Interviewer: What is the target, and what does the starting binder look like on it?

Designer: The target is a DinB-like domain-containing protein from Propionibacteriales. The binder is a 78-residue minibinder with three helices. Every structure and every binding outcome we discuss is computed from models, not measured, so take each effect as a prediction.

Target sequence: MQAAWAETVASTPPSLLDAHVEDEWSLVETLRHLVLATDAWLRGGVLGVEQPFHELGLIFTGAGEMGFDMSIFRTDTPGFEEVVAVRAERQAMVTELLATATPELLAEERRNPWGGDDWKPTVGDCVRVILEEEWAHLRYVRRDLALLGEKSVAGS

Starting binder sequence: FADSEKSKKALEKIKKELLEAIEKGKVTAEIVREFRIMYWNLNGSGSELARIVEKIMDKGVSNATKEELEELARLLRQ

A model of the two together, with the target as the first chain:
Amino acid sequence: MQAAWAETVASTPPSLLDAHVEDEWSLVETLRHLVLATDAWLRGGVLGVEQPFHELGLIFTGAGEMGFDMSIFRTDTPGFEEVVAVRAERQAMVTELLATATPELLAEERRNPWGGDDWKPTVGDCVRVILEEEWAHLRYVRRDLALLGEKSVAGS
Amino acid sequence: FADSEKSKKALEKIKKELLEAIEKGKVTAEIVREFRIMYWNLNGSGSELARIVEKIMDKGVSNATKEELEELARLLRQ
């Protein structure tokens, strides 16, 4: 997981860091959303922090209707290096949790940071969601980078 | 943390908007992504609805077939 993301990031030309295929998120926007997802499920879900989000997280538009204060998030385009630094901090927290969590901890129920009464995630569920988001967004980014690379070749 | 009642209403709103977009032939990556995020956040990833959404997201929304969009619409109406 982390090695595959690191390989994808390292192989991306600087000119493509903020590039889009249609209205898909760019690589940098995707990394910002993964910061948000880890904050939601780790800091919010596992740790119980009431406002868990870093300002560099990329939140979805409808979150304001769920009761979140949208003004905490940046509206500019953050630099690649600052996004990577914040993401590395979150990845380290996930790694530490996985290294130290007991089966008893993983089975503990948590409040869903996104609301709703239908699903009460366990600590294990929170971690699983983080990993699912990492893998899903890697697939989307790799698809888009391949398409962007094809356009570069075709234009010669 | 989100407000649980507002979260339920937000999910229903985006569900209706996605269905309308399908019916009008105006589905975008943004609309599908918004639905996916809200639905998965409140319900997890295990449902048949979650799986068709993920299939569409994996292909790229502009590459979704008519059959896939019709199946998505069918599941949204349930």

Interviewer: How does that starting design sit?

Designer: In the model, binder residues F1 to D3 lie along target loops, with F1 against target G44, E50 and R111 to P113, and A2 against M66, F68 and W114. Helix 1 follows with S7 on target M66 and W114, K8 paired with D117, and K13 paired with E65. Helix 2 crosses the middle: R33 reaches D23 and W25, E34 and I37 reach F60, R36 pairs with E133, and L42 rests on W114 and G115. On helix 3, E54 and D58 pair with target R139, and M57 covers Y140.

Interviewer: Trial 1 is W40K, on helix 2. Is binding impaired by that change?

Designer: Not at all; it is predicted to be enhanced, and W40K joins the running best. W40 only grazes target W119, E132 and E133, while K40 forms a salt bridge with E133. A positive charge plausibly suits this acidic patch better than a ring with little to rest on.

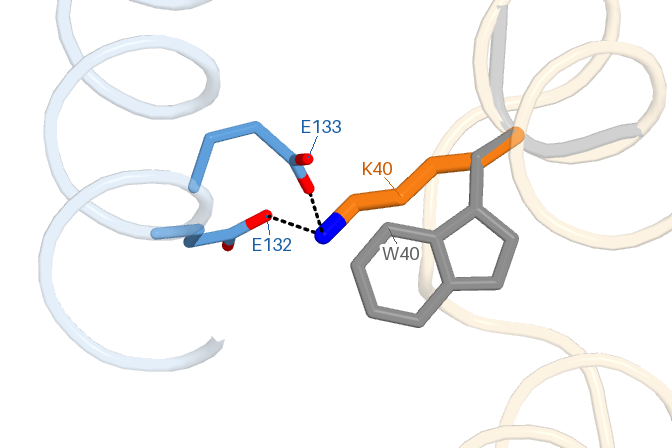
Close-up of W40K near target residues E132 and E133, with the old side chain gray, the new one orange and the target's residues blue. In every panel, a dashed line is a polar contact in that particular model; a bond that most other predictions lack is treated as absent in the text.

Interviewer: Trial 2 combines S7A, L42K and M57Q. Can this variant out-bind the running best?

Designer: No, it falls short in the predictions, so all three are dropped. A7 still touches target M66 but loses the side-chain H-bond to the backbone of W114. K42 gives up W114 and G115 for a salt bridge with D118, and Q57 keeps M57's contacts. Elsewhere, K8 loses its salt bridge with D117. The lost polar and nonpolar contacts may outweigh the new charge pair, but the trial can't say which change is responsible.

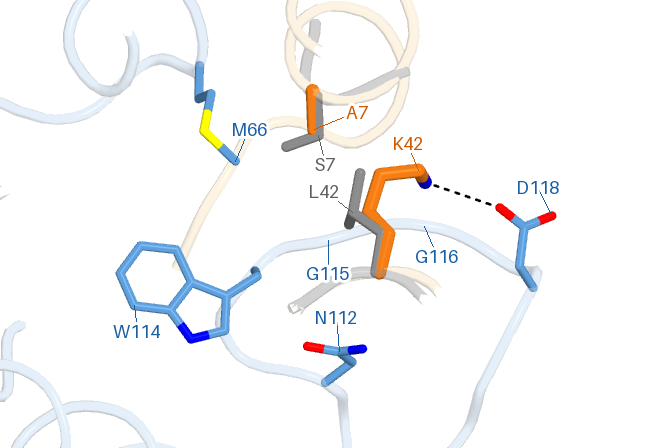
Close-up of S7A and L42K with target residues M66, N112, W114, G115, G116 and D118.

Interviewer: Trial 3 pairs S7T with L42F. Does the variant lose affinity for the target?

Designer: Yes, affinity is predicted to be lost, and the running best stands. T7 keeps everything S7 has: the contact with target M66 and the H-bond to W114's backbone. F42 shifts from W114 and G115 onto G115 and G116. These contacts don't really explain the drop; the extra bulk of either side chain is a possible cause.

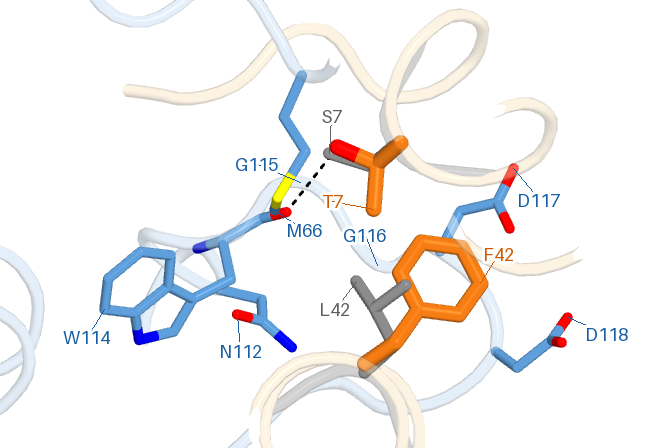
Close-up of S7T and L42F with target residues M66, N112, W114, G115, G116, D117 and D118.

Interviewer: Trial 4 is M57I alone, on helix 3. If you tried it in the binder, what outcome would you anticipate?

Designer: Essentially no change, by the model's reckoning, so M57 stays. I57 covers target Y140 just as M57 does, and its backbone keeps the H-bond to R143. Neighboring D58 loses its own backbone H-bond to R143. One nonpolar side chain seems able to stand in for another here.

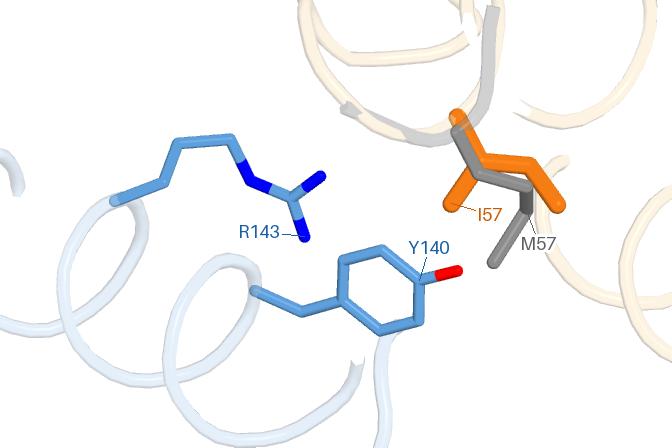
Close-up of M57I with target residues Y140 and R143.

Interviewer: Trial 5 is K13T, on helix 1. Would that be considered an affinity-maturing change?

Designer: No, predicted affinity stays flat, and K13 is kept. K13 pairs with target E65, whereas T13 has no lasting contact with the target at all. That single salt bridge, at the edge of the interface, appears to add little.

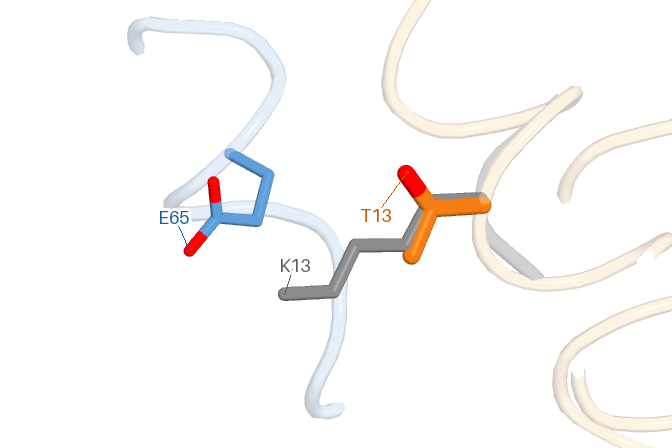
Close-up of K13T with target residue E65.

Interviewer: Trial 6 brings F1Y, S7D and R33F together. What happens to affinity for the target?

Designer: It falls, and by a large margin in the predictions, so none of the three goes forward. The model no longer places this variant reliably on the target, so there are no new contacts to read. What is at stake is F1's loop contacts, S7's H-bond to W114's backbone, and R33's H-bond to D23's backbone along with its contact with W25. D7 and F33 cannot be expected to replace those polar links in kind, but the three effects can't be separated.

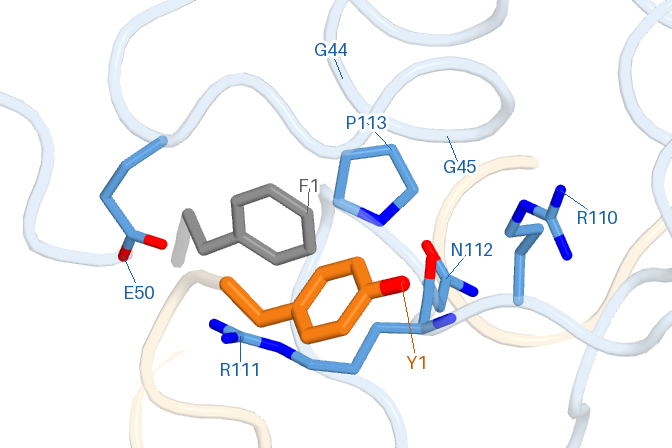
Close-up of F1Y, with the variant laid onto the earlier design's pose, near target residues G44, G45, E50, R110, R111, N112 and P113.

Interviewer: Trial 7 is A10G, R33G and M57L. Is binding impaired by these changes?

Designer: Yes, badly impaired according to the predictions, and the running best is unchanged. G10 loses A10's contact with target E65, and G33 loses both D23 and W25. L57 keeps Y140 and R143. Glycine has no side chain to reach the target and also loosens helices, so the two glycines are the likelier culprits, though the trial doesn't isolate either.

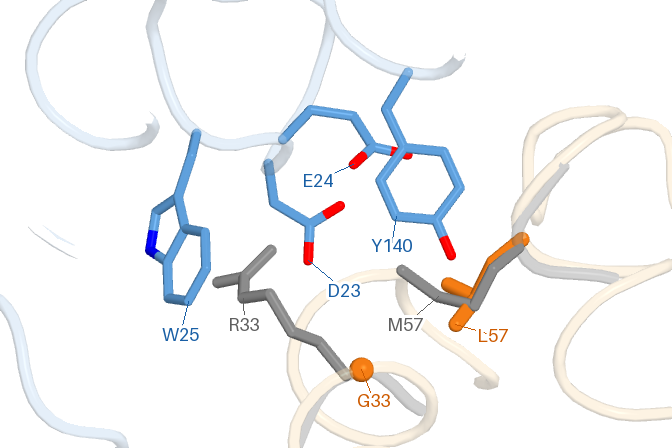
Close-up of R33G and M57L with target residues D23, E24, W25 and Y140.

Interviewer: Trial 8 is D58P with G60Q, at the end of helix 3 and the loop after it. Can it out-bind the running best?

Designer: No, it falls far short in the modelled ranking, and both changes are dropped. D58 has a salt bridge with target R139 and a backbone H-bond to R143; P58 merely touches R139 and Y140. Q60 gains an H-bond to E22 and rests on R143, yet E54 loses its salt bridge with R139. Proline tends to disrupt a helix, which may be the trouble, but the two changes come as a pair.

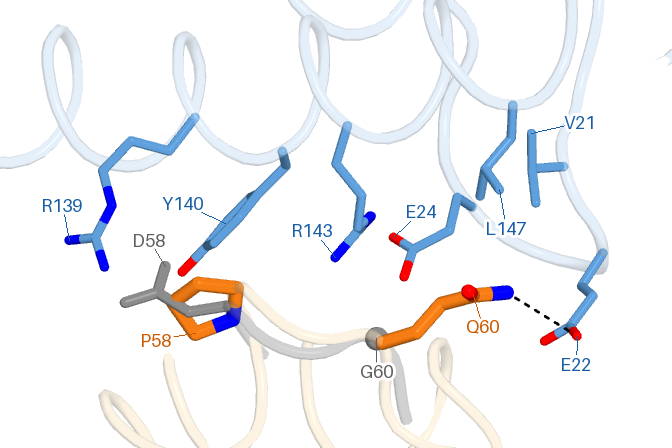
Close-up of D58P and G60Q with target residues V21, E22, E24, R139, Y140, R143 and L147.

Interviewer: Trial 9 is E54S on its own. Does the variant lose affinity for the target?

Designer: No, affinity is predicted to be preserved; with no gain, E54 remains. E54 pairs with target R139 and H-bonds to Y140, and S54, too short and uncharged, does neither. Perhaps D58, which still pairs with R139, covers for the loss.

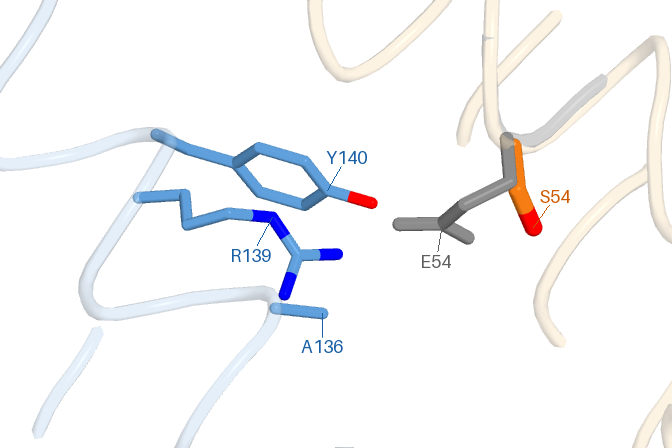
Close-up of E54S with target residues A136, R139 and Y140.

Interviewer: Trial 10 is S4E, K6Q and G60V. If you tried them in the binder, what would you anticipate?

Designer: Essentially no change in predicted binding, so the running best carries on without them. E4 touches target G115 and D117, but its negative charge sits close to D117's. Q6 keeps K6's contact with M66, and V60 settles on V21 and R143. Small gains and losses may cancel out, which would hide what each change does.

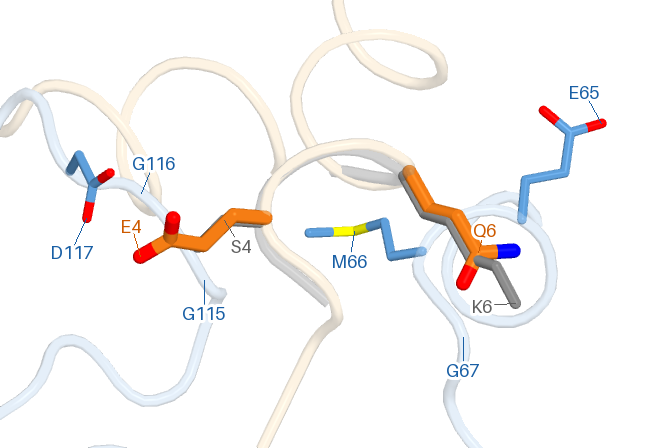
Close-up of S4E and K6Q with target residues E65, M66, G67, G115, G116 and D117.

Interviewer: Trial 11 joins K8E to R33N. Would that be considered affinity-maturing?

Designer: No, it is predicted to erode affinity, and both changes are left behind. K8 has a salt bridge with target D117, while E8 puts a negative charge near D118. N33, shorter than arginine, only grazes W25 and H137 and loses the H-bond to D23's backbone. F1 also moves away from G44 and E50 toward F53, I59 and F68. Like charges repel, so K8E plausibly hurts, but R33N may share the blame.

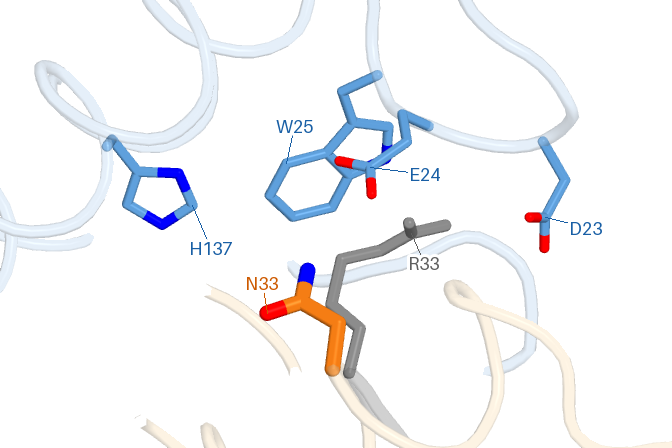
Close-up of R33N with target residues D23, E24, W25 and H137.

Interviewer: Trial 12 is S7L, R33I and S45N. What happens to affinity when they are introduced?

Designer: Affinity falls a long way in the predictions, and the running best holds. L7 moves from target M66 to W114 and G115, without S7's H-bond. I33 keeps W25 but loses D23, and N45 loses S45's H-bond to E132. K8 pairs with D118, and A10 and I14 reach M66, but F1 leaves G44 and E50. The likely theme is polar links given up for greasy contact, with no single change isolated.

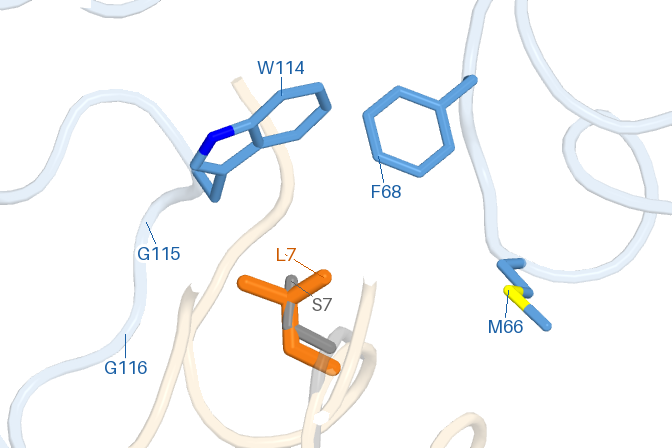
Close-up of S7L with target residues M66, F68, W114, G115 and G116.

Interviewer: Trial 13 is V61K, in the loop after helix 3. Is binding impaired?

Designer: No, it is predicted to be preserved, and V61 stays. V61 makes only faint contact with target E24, and K61 is as faint beside E22 and E24. The added positive charge forms no salt bridge with either acid, which fits the flat result.

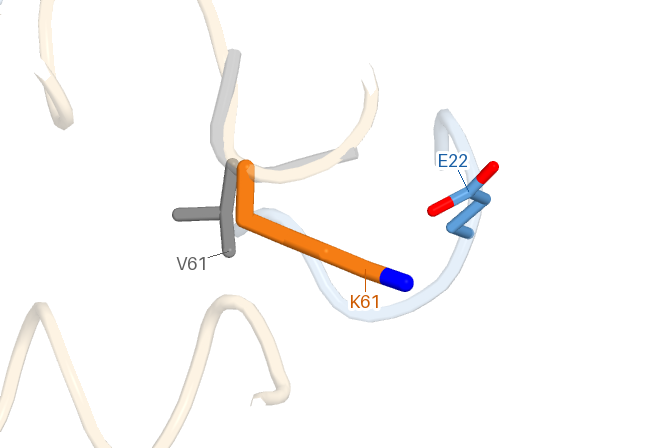
Close-up of V61K with target residue E22.

Interviewer: Trial 14 is F1M with L42M. Can it out-bind the running best?

Designer: Yes, it can, in the predictions, and both changes join the running best. M1 still touches target E50, R111 and P113, though it loses G44, N112 and the backbone H-bond with E50. M42 brushes lightly against several residues, including M66, W114 and G116, where L42 sits firmly on W114 and G115. The contact list doesn't account for the gain. Methionine's flexible chain may adapt better, but the two changes aren't separated.

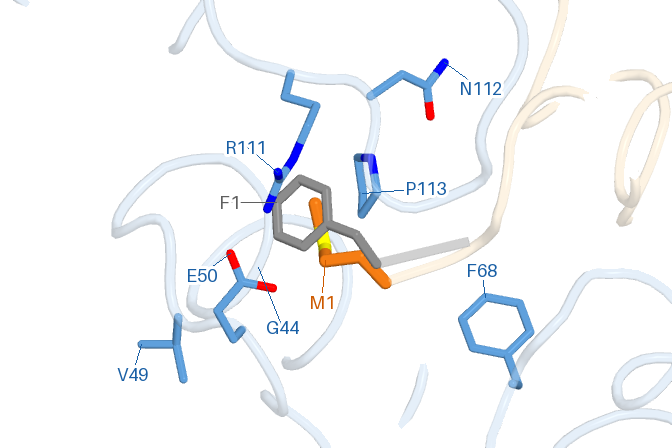
Close-up of F1M with target residues G44, V49, E50, F68, R111, N112 and P113.

Interviewer: Trial 15 is T28K, E34V and K40F, so position 40 changes again. Does the variant lose affinity?

Designer: No, it is predicted to gain affinity, and all three changes are carried forward. K28 grazes target D23 as T28 does. V34 keeps E34's contact with F60 but drops the H-bond to T61's backbone. F40 gives up salt bridges with E132 and E133 for a light touch on W119. Elsewhere, A2 meets M66 and N41 H-bonds to W41. A nonpolar V34 plausibly suits F60, but the credit belongs to the trio.

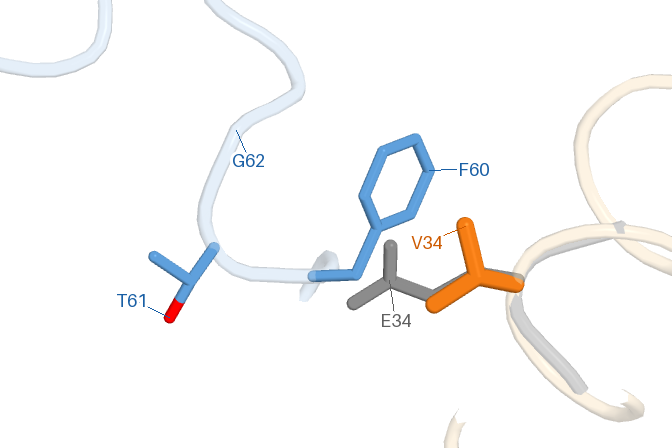
Close-up of E34V with target residues F60, T61 and G62.

Interviewer: Trial 16 is M42F with E54Y. What outcome would you anticipate?

Designer: A decline, and a large one by prediction, so M42 and E54 stay. F42 keeps target W114 but trades M66 for G116. Y54 loses the salt bridge with R139 and only skims E132, A136 and Y140, while M1 lets go of E50 and R111. R33 gains a salt bridge with E24, evidently not enough. The larger ring at 42 may fit poorly, as it may in trial 3, though F42 has company both times.

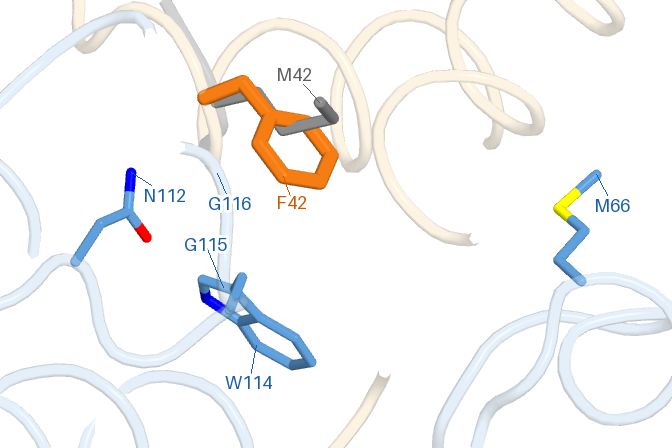
Close-up of M42F with target residues M66, N112, W114, G115 and G116.

Interviewer: Which design is the overall best, then?

Designer: The one from trial 15, carrying F1M, T28K, E34V, W40F and L42M relative to the start. It is predicted to bind far better than the starting design, with a confidently modelled interface. Here M1 touches target G44, E50, R111 and P113, and M42 rests on M66 and W114.

Final binder sequence: MADSEKSKKALEKIKKELLEAIEKGKVKAEIVRVFRIMYFNMNGSGSELARIVEKIMDKGVSNATKEELEELARLLRQ

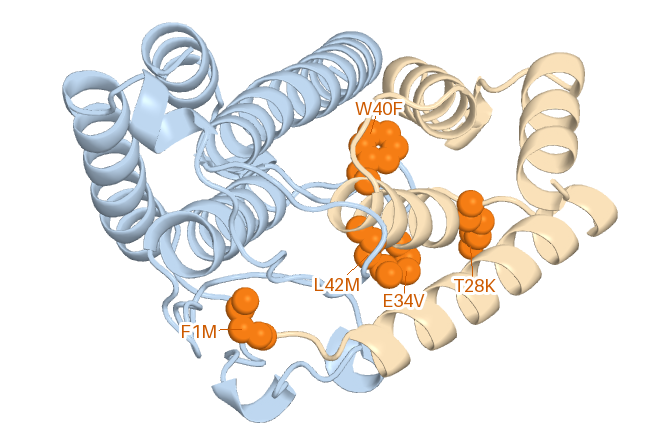
The whole final complex, with the target pale blue, the binder pale orange, and the side chains that differ from the start shown as orange spheres.

Interviewer: What does this target want from a binder?

Designer: The predictions favor a mostly nonpolar center with polar links around it. At binder positions 1 and 42, methionine does best, facing target E50 to P113 and M66 to W114 respectively. Phenylalanine at 42 appears only in losing variants, and so does lysine. At 34, a small nonpolar side chain beside F60 looks suitable, though it is tested only in company.

Position 7 favors serine: A, T, D and L all appear in weaker variants, always alongside other changes. Position 33 favors arginine, reaching D23 and W25; F, G, N and I all sit in losing combinations. A positive charge at 8 suits D117 and D118, and an acid there is best avoided. Proline at 58 is a risk too.

Some positions look forgiving: 13, 54 and 61 each tolerate a single change, as does 57 if it stays nonpolar. Position 40 remains open, since lysine helps on its own, yet phenylalanine later replaces it within a winning trio. The general lesson is to keep the polar links at 7 and 33, fit flexible nonpolar side chains around M66 and W114, and not to assume that every salt bridge earns its place.